How does an antibody grip a surface where greasy side chains, charges of both signs and the bare backbone of a β-strand lie side by side? Each asks for different chemistry, and any polar group that gives up its water needs something in return. That was the problem posed by this site on a DUF4926 domain-containing protein from Aphanothecaceae.

The target sequence was: MQLPLFSEVRLTTDLPNYNLNKGCSAIIVEHFQNKEEKGYLLEVLDENNQGYRIIAVTPNQIELINSYHKTKETAIYLGQI

The starting antibody Fv was: VH: EVQLVQSGAEVKKPGSSVKVSCKASGYTFNSYAISWVRQAPGQGLEWMGVILIPFDYTNYAQKFQGRVTITADESTSTAYMELSSLRSEDTAVYYCARLPQTLLTAIDYWGQGTLVTVSS VL: NFMLTQPHSVSESPGKTVTISCTRSSGNIGRFGVQWYQQRPGSAPTTVIYENNKRPSGVPDRFSGSIDSSSNSASLTISGLKTEDEADYYCQSYDSSTHGYVFGGGTKLTVL

The predicted pose of the binder on its target:
């Protein structure tokens, strides 16, 4: 099952080439699918939870923290709400 | 060391197609994304599209949707950009460019460029 | 969808400091990182700044990037100008609505 847009997720594995560790939180900002693979684009918080990296991951590289439906999705992951 | 080596210059007639190759070396090709960017003579840089090689997923700039096809051959570590229905305004240097892993926001390495000239 | 606007040209003397601006038409400058590319004549671009203010390995610290939220602009600053810095400079941002790139129009730096 595809996780909803703007859900808060965490990485289930290290991504050392991005210098990102397992447990790092992110927001789903897009879904994509080719013929065989599904994926997510994530906005991943950088230093001080500023969030300016967009990375592509597989479903098995993330797990749900909060399923979310609000219109203020970026403010939530930045701690503004 | 990371290298992106592109195919040689081409002269094409209007209405034909061109396919530019980009052979990668010095890194794990299947773990990265490749963007294609072009530059018309005396003009600036223009993004054409990207392939997320681990996902075999492409995203094209709206301007080129329907005319551009970006592919990758993992066995040869080579990305390709094919542009069809060529016109004179497609005369440009075409660059392949590597993104750091699947970080979509930046480019870390550029190919040397391939001049494609479209003339009658 | 947005535009990045750069001055067409700037010039400055060797040893001095120059600043090249990049103004975003809508949305927040720097949200997804502003990149700067240097392109010497006849050469491919190279990345000199990524993620607003970070330098790739091998880029001298006299190259720096900054963001000004009040003017919605980014700046590339080059101190201690050398004649080898004479090049075209492009800013670039990620467009979250298309998941593609937008480049500025480019700035020709002349070192006199």
């Amino acid at each position: 099952m595809q996780l909803p847009l703007f859900s808060e997720v965490r990485l289930t594995t290290d991504l050392p080439n991005y210098n990102l560790n397992k447990g790092c939180s992110a927001i789903i900002v897009e879904h994509f699918q080719n013929k065989e693979e599904k994926g997510y684009l994530l906005e991943v918080l950088d230093e001080n939870n500023q969030g300016y990296r967009i990375i592509a991951v597989t479903p098995n590289q993330i797990e749900l923290i909060n399923s979310y439906h609000k219109t203020k999705e970026t403010a939530i992951y930045l701690g503004q709400i | 060391e990371v290298q992106l080596v592109q195919s040689g210059a081409e002269v094409k007639k209007p209405g034909s197609s061109v396919k530019v190759s980009c052979k990668a070396s010095g890194y794990t090709f299947n773990s990265y994304a490749i963007s294609w960017v072009r530059q018309a003579p005396g003009q600036g840089l223009e993004w054409m599209g990207v392939i997320l090689i681990p996902f075999d997923y492409t995203n094209y700039a709206q301007k080129f949707q329907g005319r551009v096809t970006i592919t990758a051959d993992e066995s040869t570590s080579t990305a390709y950009m094919e542009l069809s229905s060529l016109r004179s305004e497609d005369t440009a240097v075409y660059y392949c460019a590597r993104l750091p892993q699947t970080l979509l926001t930046a480019i870390d390495y550029w190919g040397q460029g391939t001049l494609v000239t479209v003339s009658s | 969808n947005f535009m990045l606007t750069q001055p067409h040209s700037v010039s400055e003397s060797p040893g001095k400091t120059v600043t090249i601006s990049c103004t975003r038409s809508s949305g927040n400058i720097g949200r997804f990182g502003v990149q700067w590319y240097q392109q010497r004549p006849g050469s491919a671009p190279t990345t000199v700044i990524y993620e607003n203010n970070k330098r790739p390995s091998g880029v001298p610290d006299r190259f720096s990037g900054s963001i000004d939220s009040s003017s919605n602009s980014a700046s590339l600053t080059i101190s201690g100008l050398k004649t080898e810095d004479e090049a075209d400079y492009y800013c670039q941002s990620y467009d979250s609505s298309t998941h593609g790139y937008v480049f500025g129009g480019g700035t020709k730096l002349t070192v006199l």

Every structure and binding effect here was predicted by a model, and none was measured. Antibody residues carry HC or LC, for heavy or light chain, and numbered residues without either belong to the target. Numbering runs sequentially along each chain.

At the start, CDR-H3 lay along a target strand, with HC Leu104 hydrogen-bonded to Ile54, backbone to backbone. CDR-H2 covered the target's Phe32, and the light chain made salt bridges to Glu43 and Arg53. This design was the first lead, and each candidate was built from the current lead and compared with it.

Let us begin in CDR-L2, where what LC E51W did to predicted binding was weaken it severely. The glutamate had formed a salt bridge with the target's Arg53, despite sitting near the negative Asp46. With tryptophan, the model found no reliable binding arrangement, so lost charge and added bulk were only plausible causes.

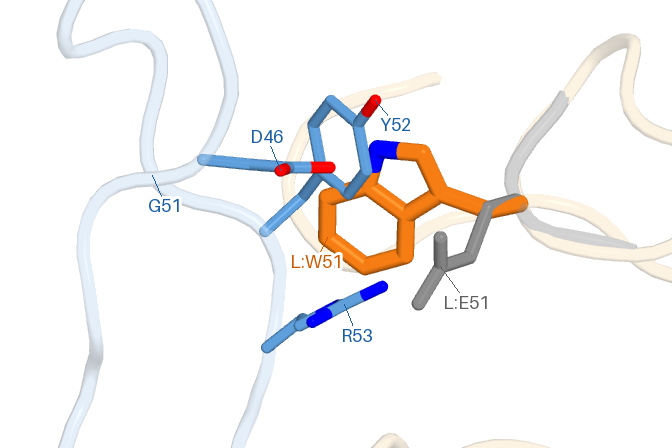
LC E51W laid onto the earlier pose near Asp46 and Arg53, with the old side chain gray, the new one orange and target residues blue. Dashes in these pictures mark polar contacts in a single prediction; only those that persist from model to model count as bonds in the text.

In CDR-L1, the LC F32R candidate's predicted affinity stayed about level with the current lead. Arginine rested against Glu43 and Ile54 as phenylalanine had, adding a salt bridge to Glu43 and a hydrogen bond to the Tyr77 backbone. The cost of stripping water from a charge may have cancelled those gains. Phenylalanine stayed.

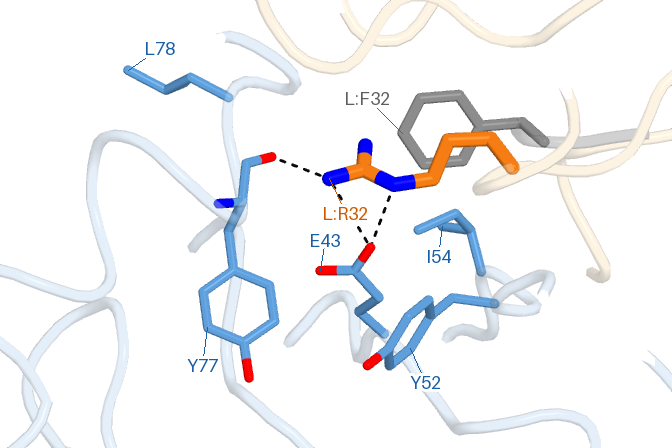
LC F32R beside the target's Glu43, Ile54 and Tyr77.

When HC P100I was modelled, it came out roughly even with the current lead and was not kept. Neither proline nor isoleucine made a lasting target contact from this CDR-H3 position, which probably explained the indifference.

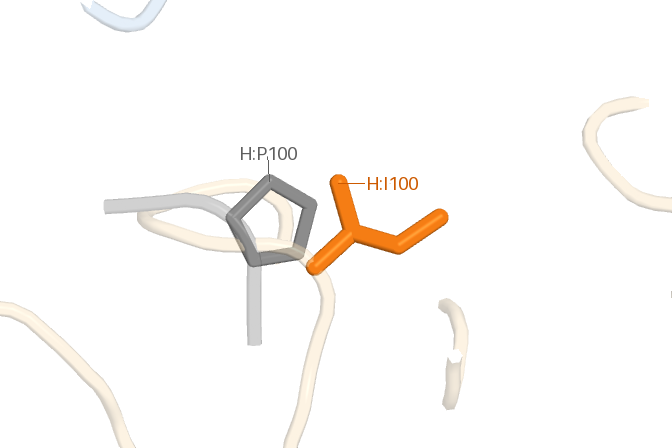
HC P100I, with no target residue close enough to be drawn.

Set against the current lead, LC E51R was predicted to bind far more weakly. It put a positive charge where the partner of Arg53 had been, and the complex became uncertain. Since arginine and tryptophan both fared badly, the salt bridge seemed to outweigh any repulsion from Asp46.

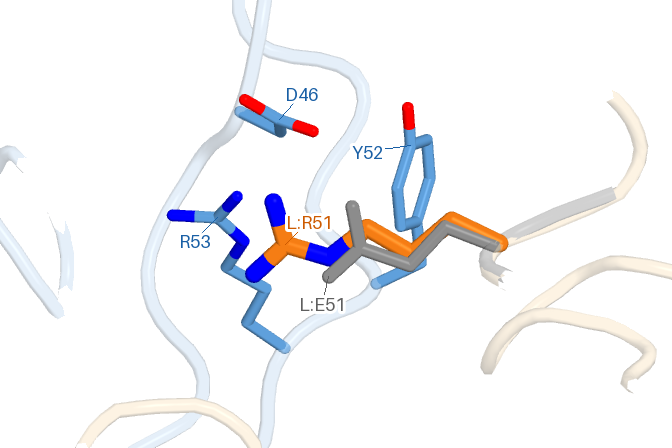
LC E51R laid onto the earlier pose, near Asp46, Tyr52 and Arg53.

The effect of LC Y94W, in CDR-L3, was to weaken computed binding. Tyrosine had leaned on the target's Ile54. The larger indole may have fitted that space poorly, though there was no dependable structure to show it.

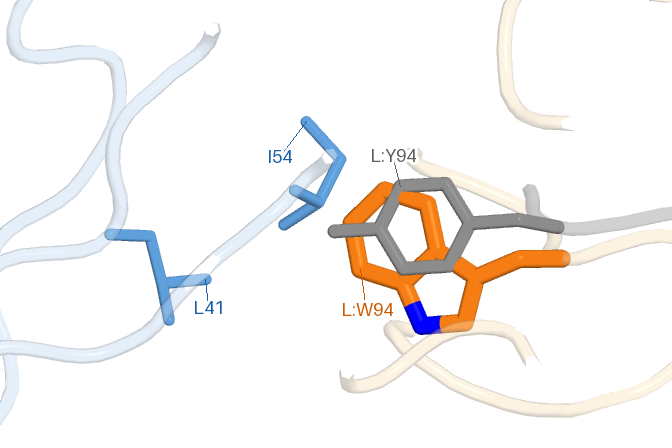
LC Y94W with the target's Leu41 and Ile54.

Further along that loop, the LC H99F candidate's expected affinity sank below the current lead's. Histidine had touched Glu30, and the variant could not be placed with confidence. A polar ring was plausibly a better neighbour for a carboxylate than a hydrocarbon ring.

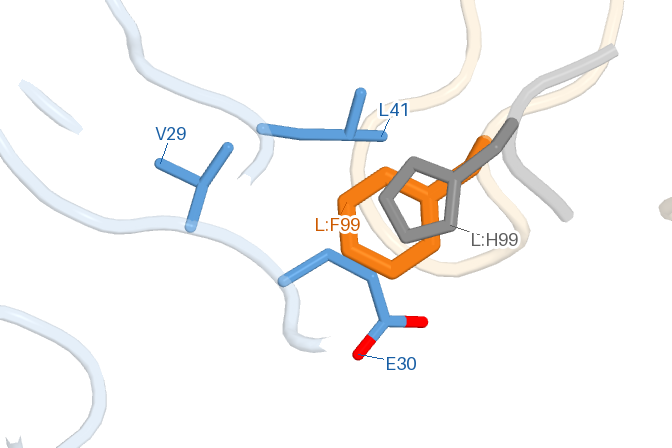
LC H99F near the target's Val29, Glu30 and Leu41.

Put to the model, HC T102L came out ahead of the current lead. Threonine had simply rested on Tyr18. Leucine lay against Ala56, and its backbone hydrogen-bonded to Tyr18 and to the backbone of Ala56. Next door, HC Gln101 gained a hydrogen bond to Asn17, while HC Leu104 lost touch with Ile55. Since a leucine side chain cannot hydrogen-bond, it probably helped by changing how CDR-H3 sat against the strand. This candidate became the lead.

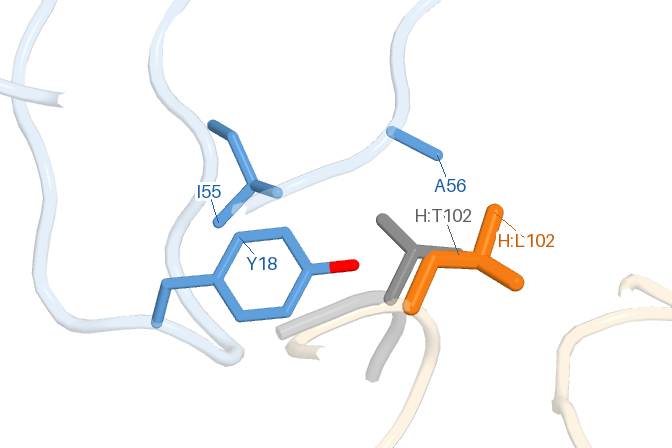
HC T102L beside the target's Tyr18, Ile55 and Ala56.

Compared with that new lead, LC Y94I was much weaker in the prediction. A branched aliphatic group replaced the ring that had met Ile54, and no trustworthy pose emerged. With tryptophan also disfavored, the position appeared to prefer tyrosine's particular shape, or perhaps its hydroxyl.

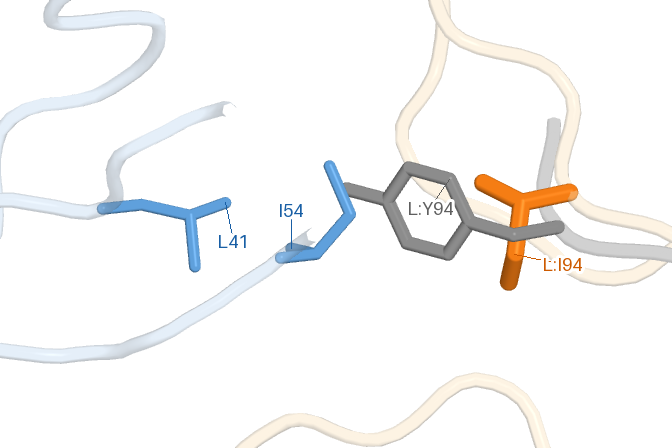
LC Y94I with the target's Leu41 and Ile54.

What LC R31M did to modelled binding was weaken it sharply. This CDR-L1 arginine had formed the salt bridge with Glu43. Methionine offered a long, flexible chain without the charge, so the missing ion pair was the likely cause, although the variant's placement was unresolved.

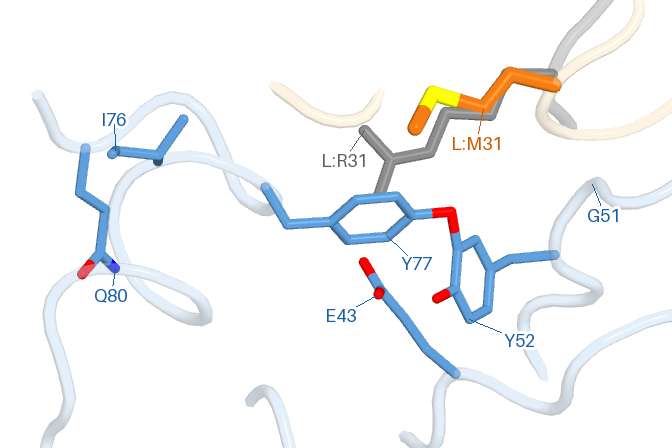
LC R31M near the target's Glu43, Gly51, Tyr52 and Tyr77.

Back in CDR-H3, the HC Q101L candidate's predicted affinity rose above the current lead's. Glutamine had hydrogen-bonded to Asn17 and touched Tyr18. Leucine instead settled on Ala56 and took over the backbone hydrogen bond that HC Leu102 had made there. HC Leu102 also gave up its bond to Tyr18, and now nestled among Leu15, Tyr18 and Ile55, while HC Pro100 came against Tyr18. The loop had apparently shifted, keeping its strand pairing while burying more nonpolar surface. The substitution was carried forward with HC T102L.

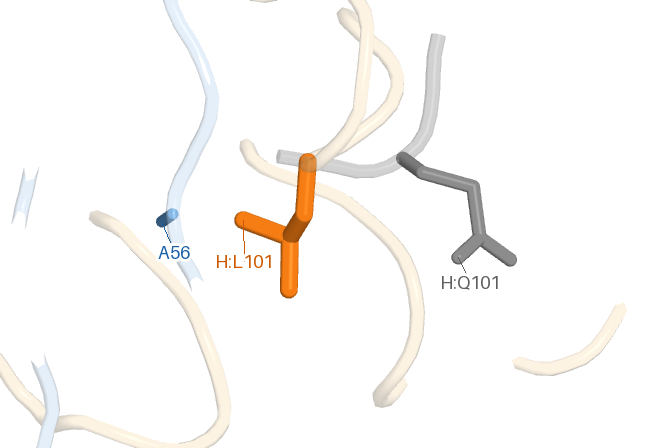
HC Q101L at the target's Ala56, with the old binder laid onto the new pose.

When HC L102V was modelled, it finished about level with the current lead. Valine kept the contacts with Leu15 and Tyr18 and traded Ile55 for Leu20. This hydrophobic patch seemed to accept either aliphatic side chain, and leucine remained.

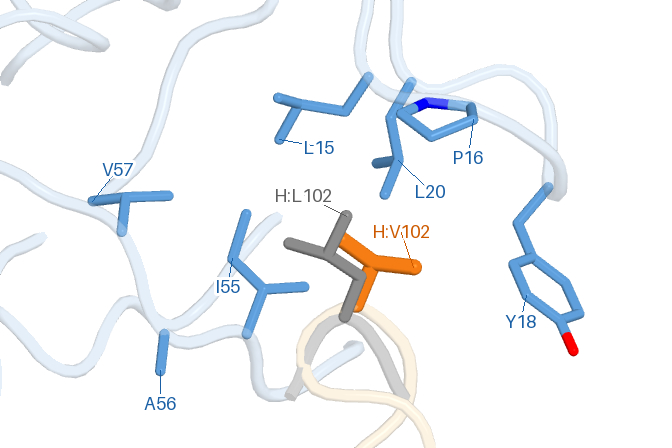
HC L102V among the target's Leu15, Tyr18, Leu20 and Ile55.

Against the current lead, HC L52W in CDR-H2 was computed to be far weaker. Leucine had sat on the target's Phe32, a ring also contacted by HC Phe55 and HC Tyr57. Tryptophan may have crowded that cluster, but the predicted complex was too uncertain to tell.

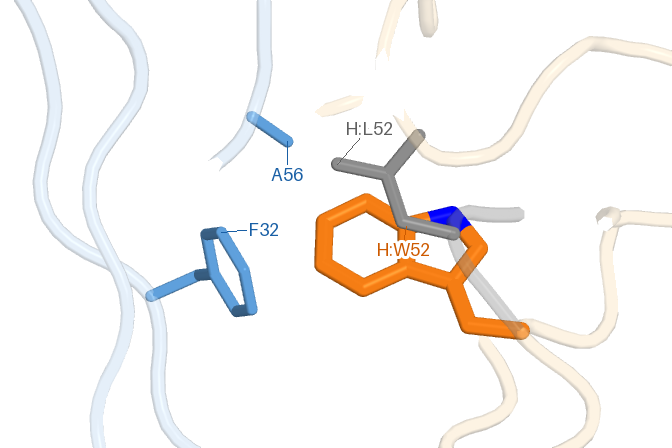
HC L52W beside the target's Phe32 and Ala56.

HC P100I then came up again, and its effect on this lead was to weaken predicted binding greatly. Proline by now lay against Tyr18, whereas isoleucine held no steady contact. HC Leu101 also lost its backbone bond to Ala56, and HC Leu102 left Leu15 and Ile55. So a once neutral substitution had become costly, perhaps because proline's rigid ring supported the loop's new arrangement.

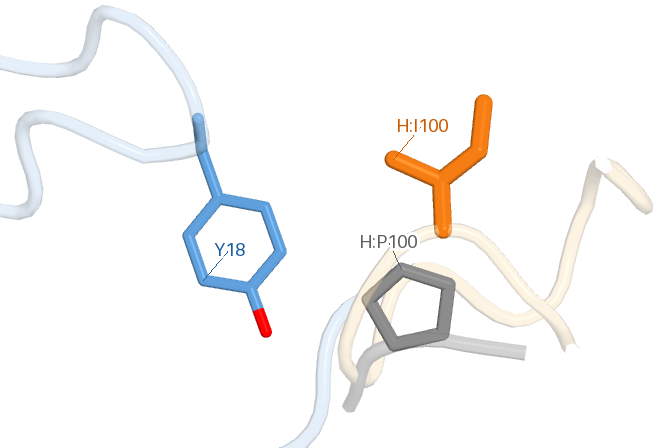
HC P100I with the target's Tyr18.

The HC P54L candidate's computed affinity climbed above the current lead's. In CDR-H2, proline had only grazed Glu37, while leucine made fuller contact, presumably through its longer reach. Across the interface, LC Phe32 gained contacts with Gly51 and Arg53, and LC Arg31 lost its packing and backbone bond with Tyr52, so the benefit may not have been purely local. The substitution joined the lead.

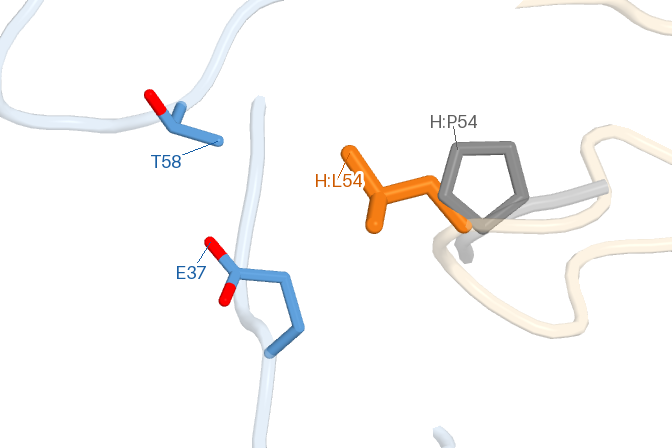
HC P54L near the target's Glu37 and Thr58.

Modelled next, HC F55V came out far behind the current lead. The phenylalanine had spread across Phe32, Glu37, Lys38, Gly39, Ala56 and Thr58 of the target. Valine gave no convincing pose, and was probably too small to cover that surface.

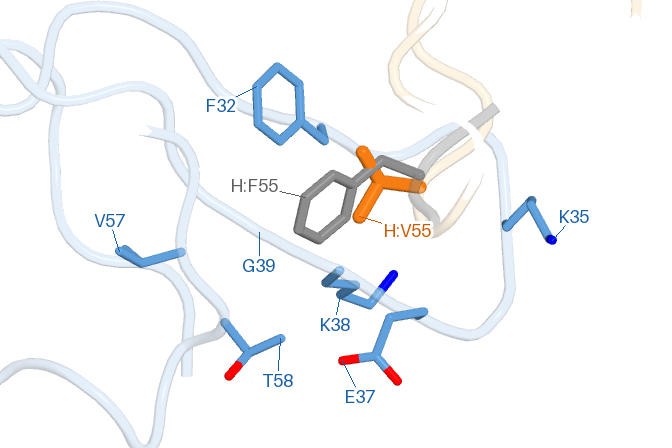
HC F55V laid onto the earlier pose, near the target's Phe32, Glu37, Lys38, Gly39 and Thr58.

Beside the current lead, HC T105L was predicted to be much weaker. This CDR-H3 threonine had touched Ile54. Leucine, though larger and greasier, kept no steady hold on the target, and LC Phe32 lost its contacts with Gly51 and Arg53. A compact side chain may have been needed for both chains to close around the strand.

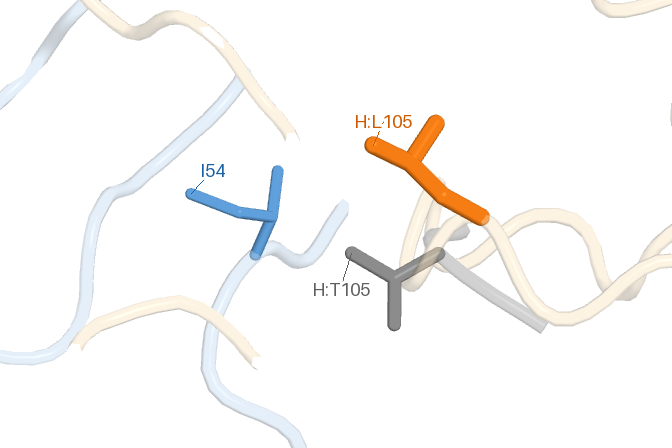
HC T105L with the target's Ile54.

What HC L101K did to expected binding was weaken it drastically. Leucine had supplied both packing and a backbone bond at Ala56, and with lysine the model settled on no clear complex. Neutral glutamine had been workable here and leucine better, so burying a charge was the likely difficulty.

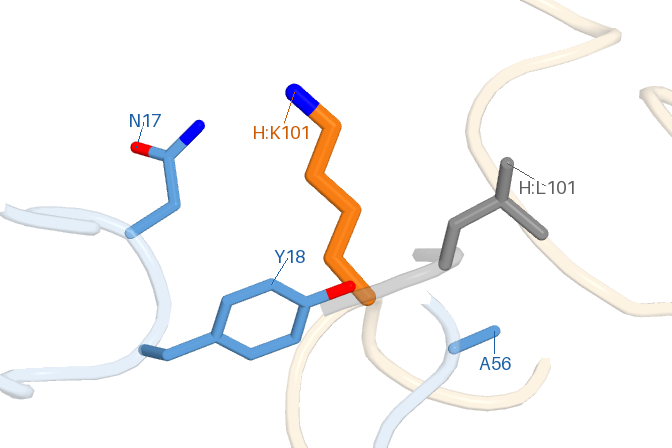
HC L101K near the target's Asn17, Tyr18 and Ala56.

The best design of the series therefore carried HC P54L/Q101L/T102L. It was predicted to bind far better than the start, with a confidently modelled interface.

Its sequence was: VH: EVQLVQSGAEVKKPGSSVKVSCKASGYTFNSYAISWVRQAPGQGLEWMGVILILFDYTNYAQKFQGRVTITADESTSTAYMELSSLRSEDTAVYYCARLPLLLLTAIDYWGQGTLVTVSS VL: NFMLTQPHSVSESPGKTVTISCTRSSGNIGRFGVQWYQQRPGSAPTTVIYENNKRPSGVPDRFSGSIDSSSNSASLTISGLKTEDEADYYCQSYDSSTHGYVFGGGTKLTVL

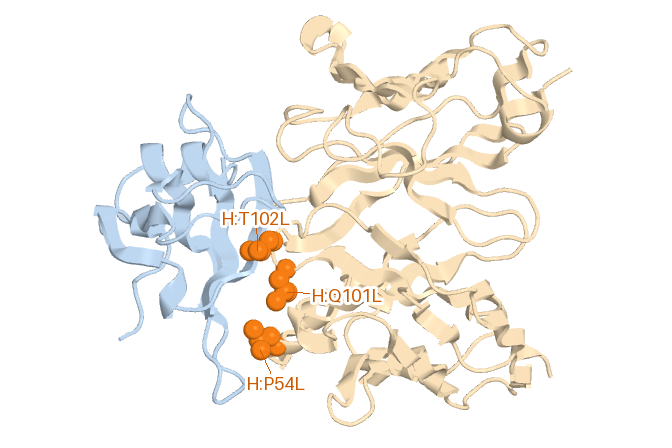
The whole final complex, with the target pale blue, the binder pale orange and side chains that differ from the start as orange spheres.

So what did this target want from a binder? The predictions favored a CDR-H3 that paired its backbone with the target strand, HC Leu101 to Ala56 and HC Leu104 to Ile54. They favored leucine or valine at HC position 102, facing Leu15 and Tyr18, along with the compact HC Thr105 and, once the loop lay this way, HC Pro100. In CDR-H2, they preferred the moderately sized HC Leu52 and the broad ring of HC Phe55 on the target's Phe32, with HC Leu54 reaching Glu37.

From the light chain, the predictions favored matched charges, LC Arg31 with Glu43 and LC Glu51 with Arg53, together with the polar rings of LC Tyr94 and LC His99. LC position 32 accepted phenylalanine or arginine. The things to avoid were removing either of those salt bridges, putting lysine at HC position 101, shrinking HC Phe55, and adding bulk at HC Leu52, HC Thr105 or LC Tyr94.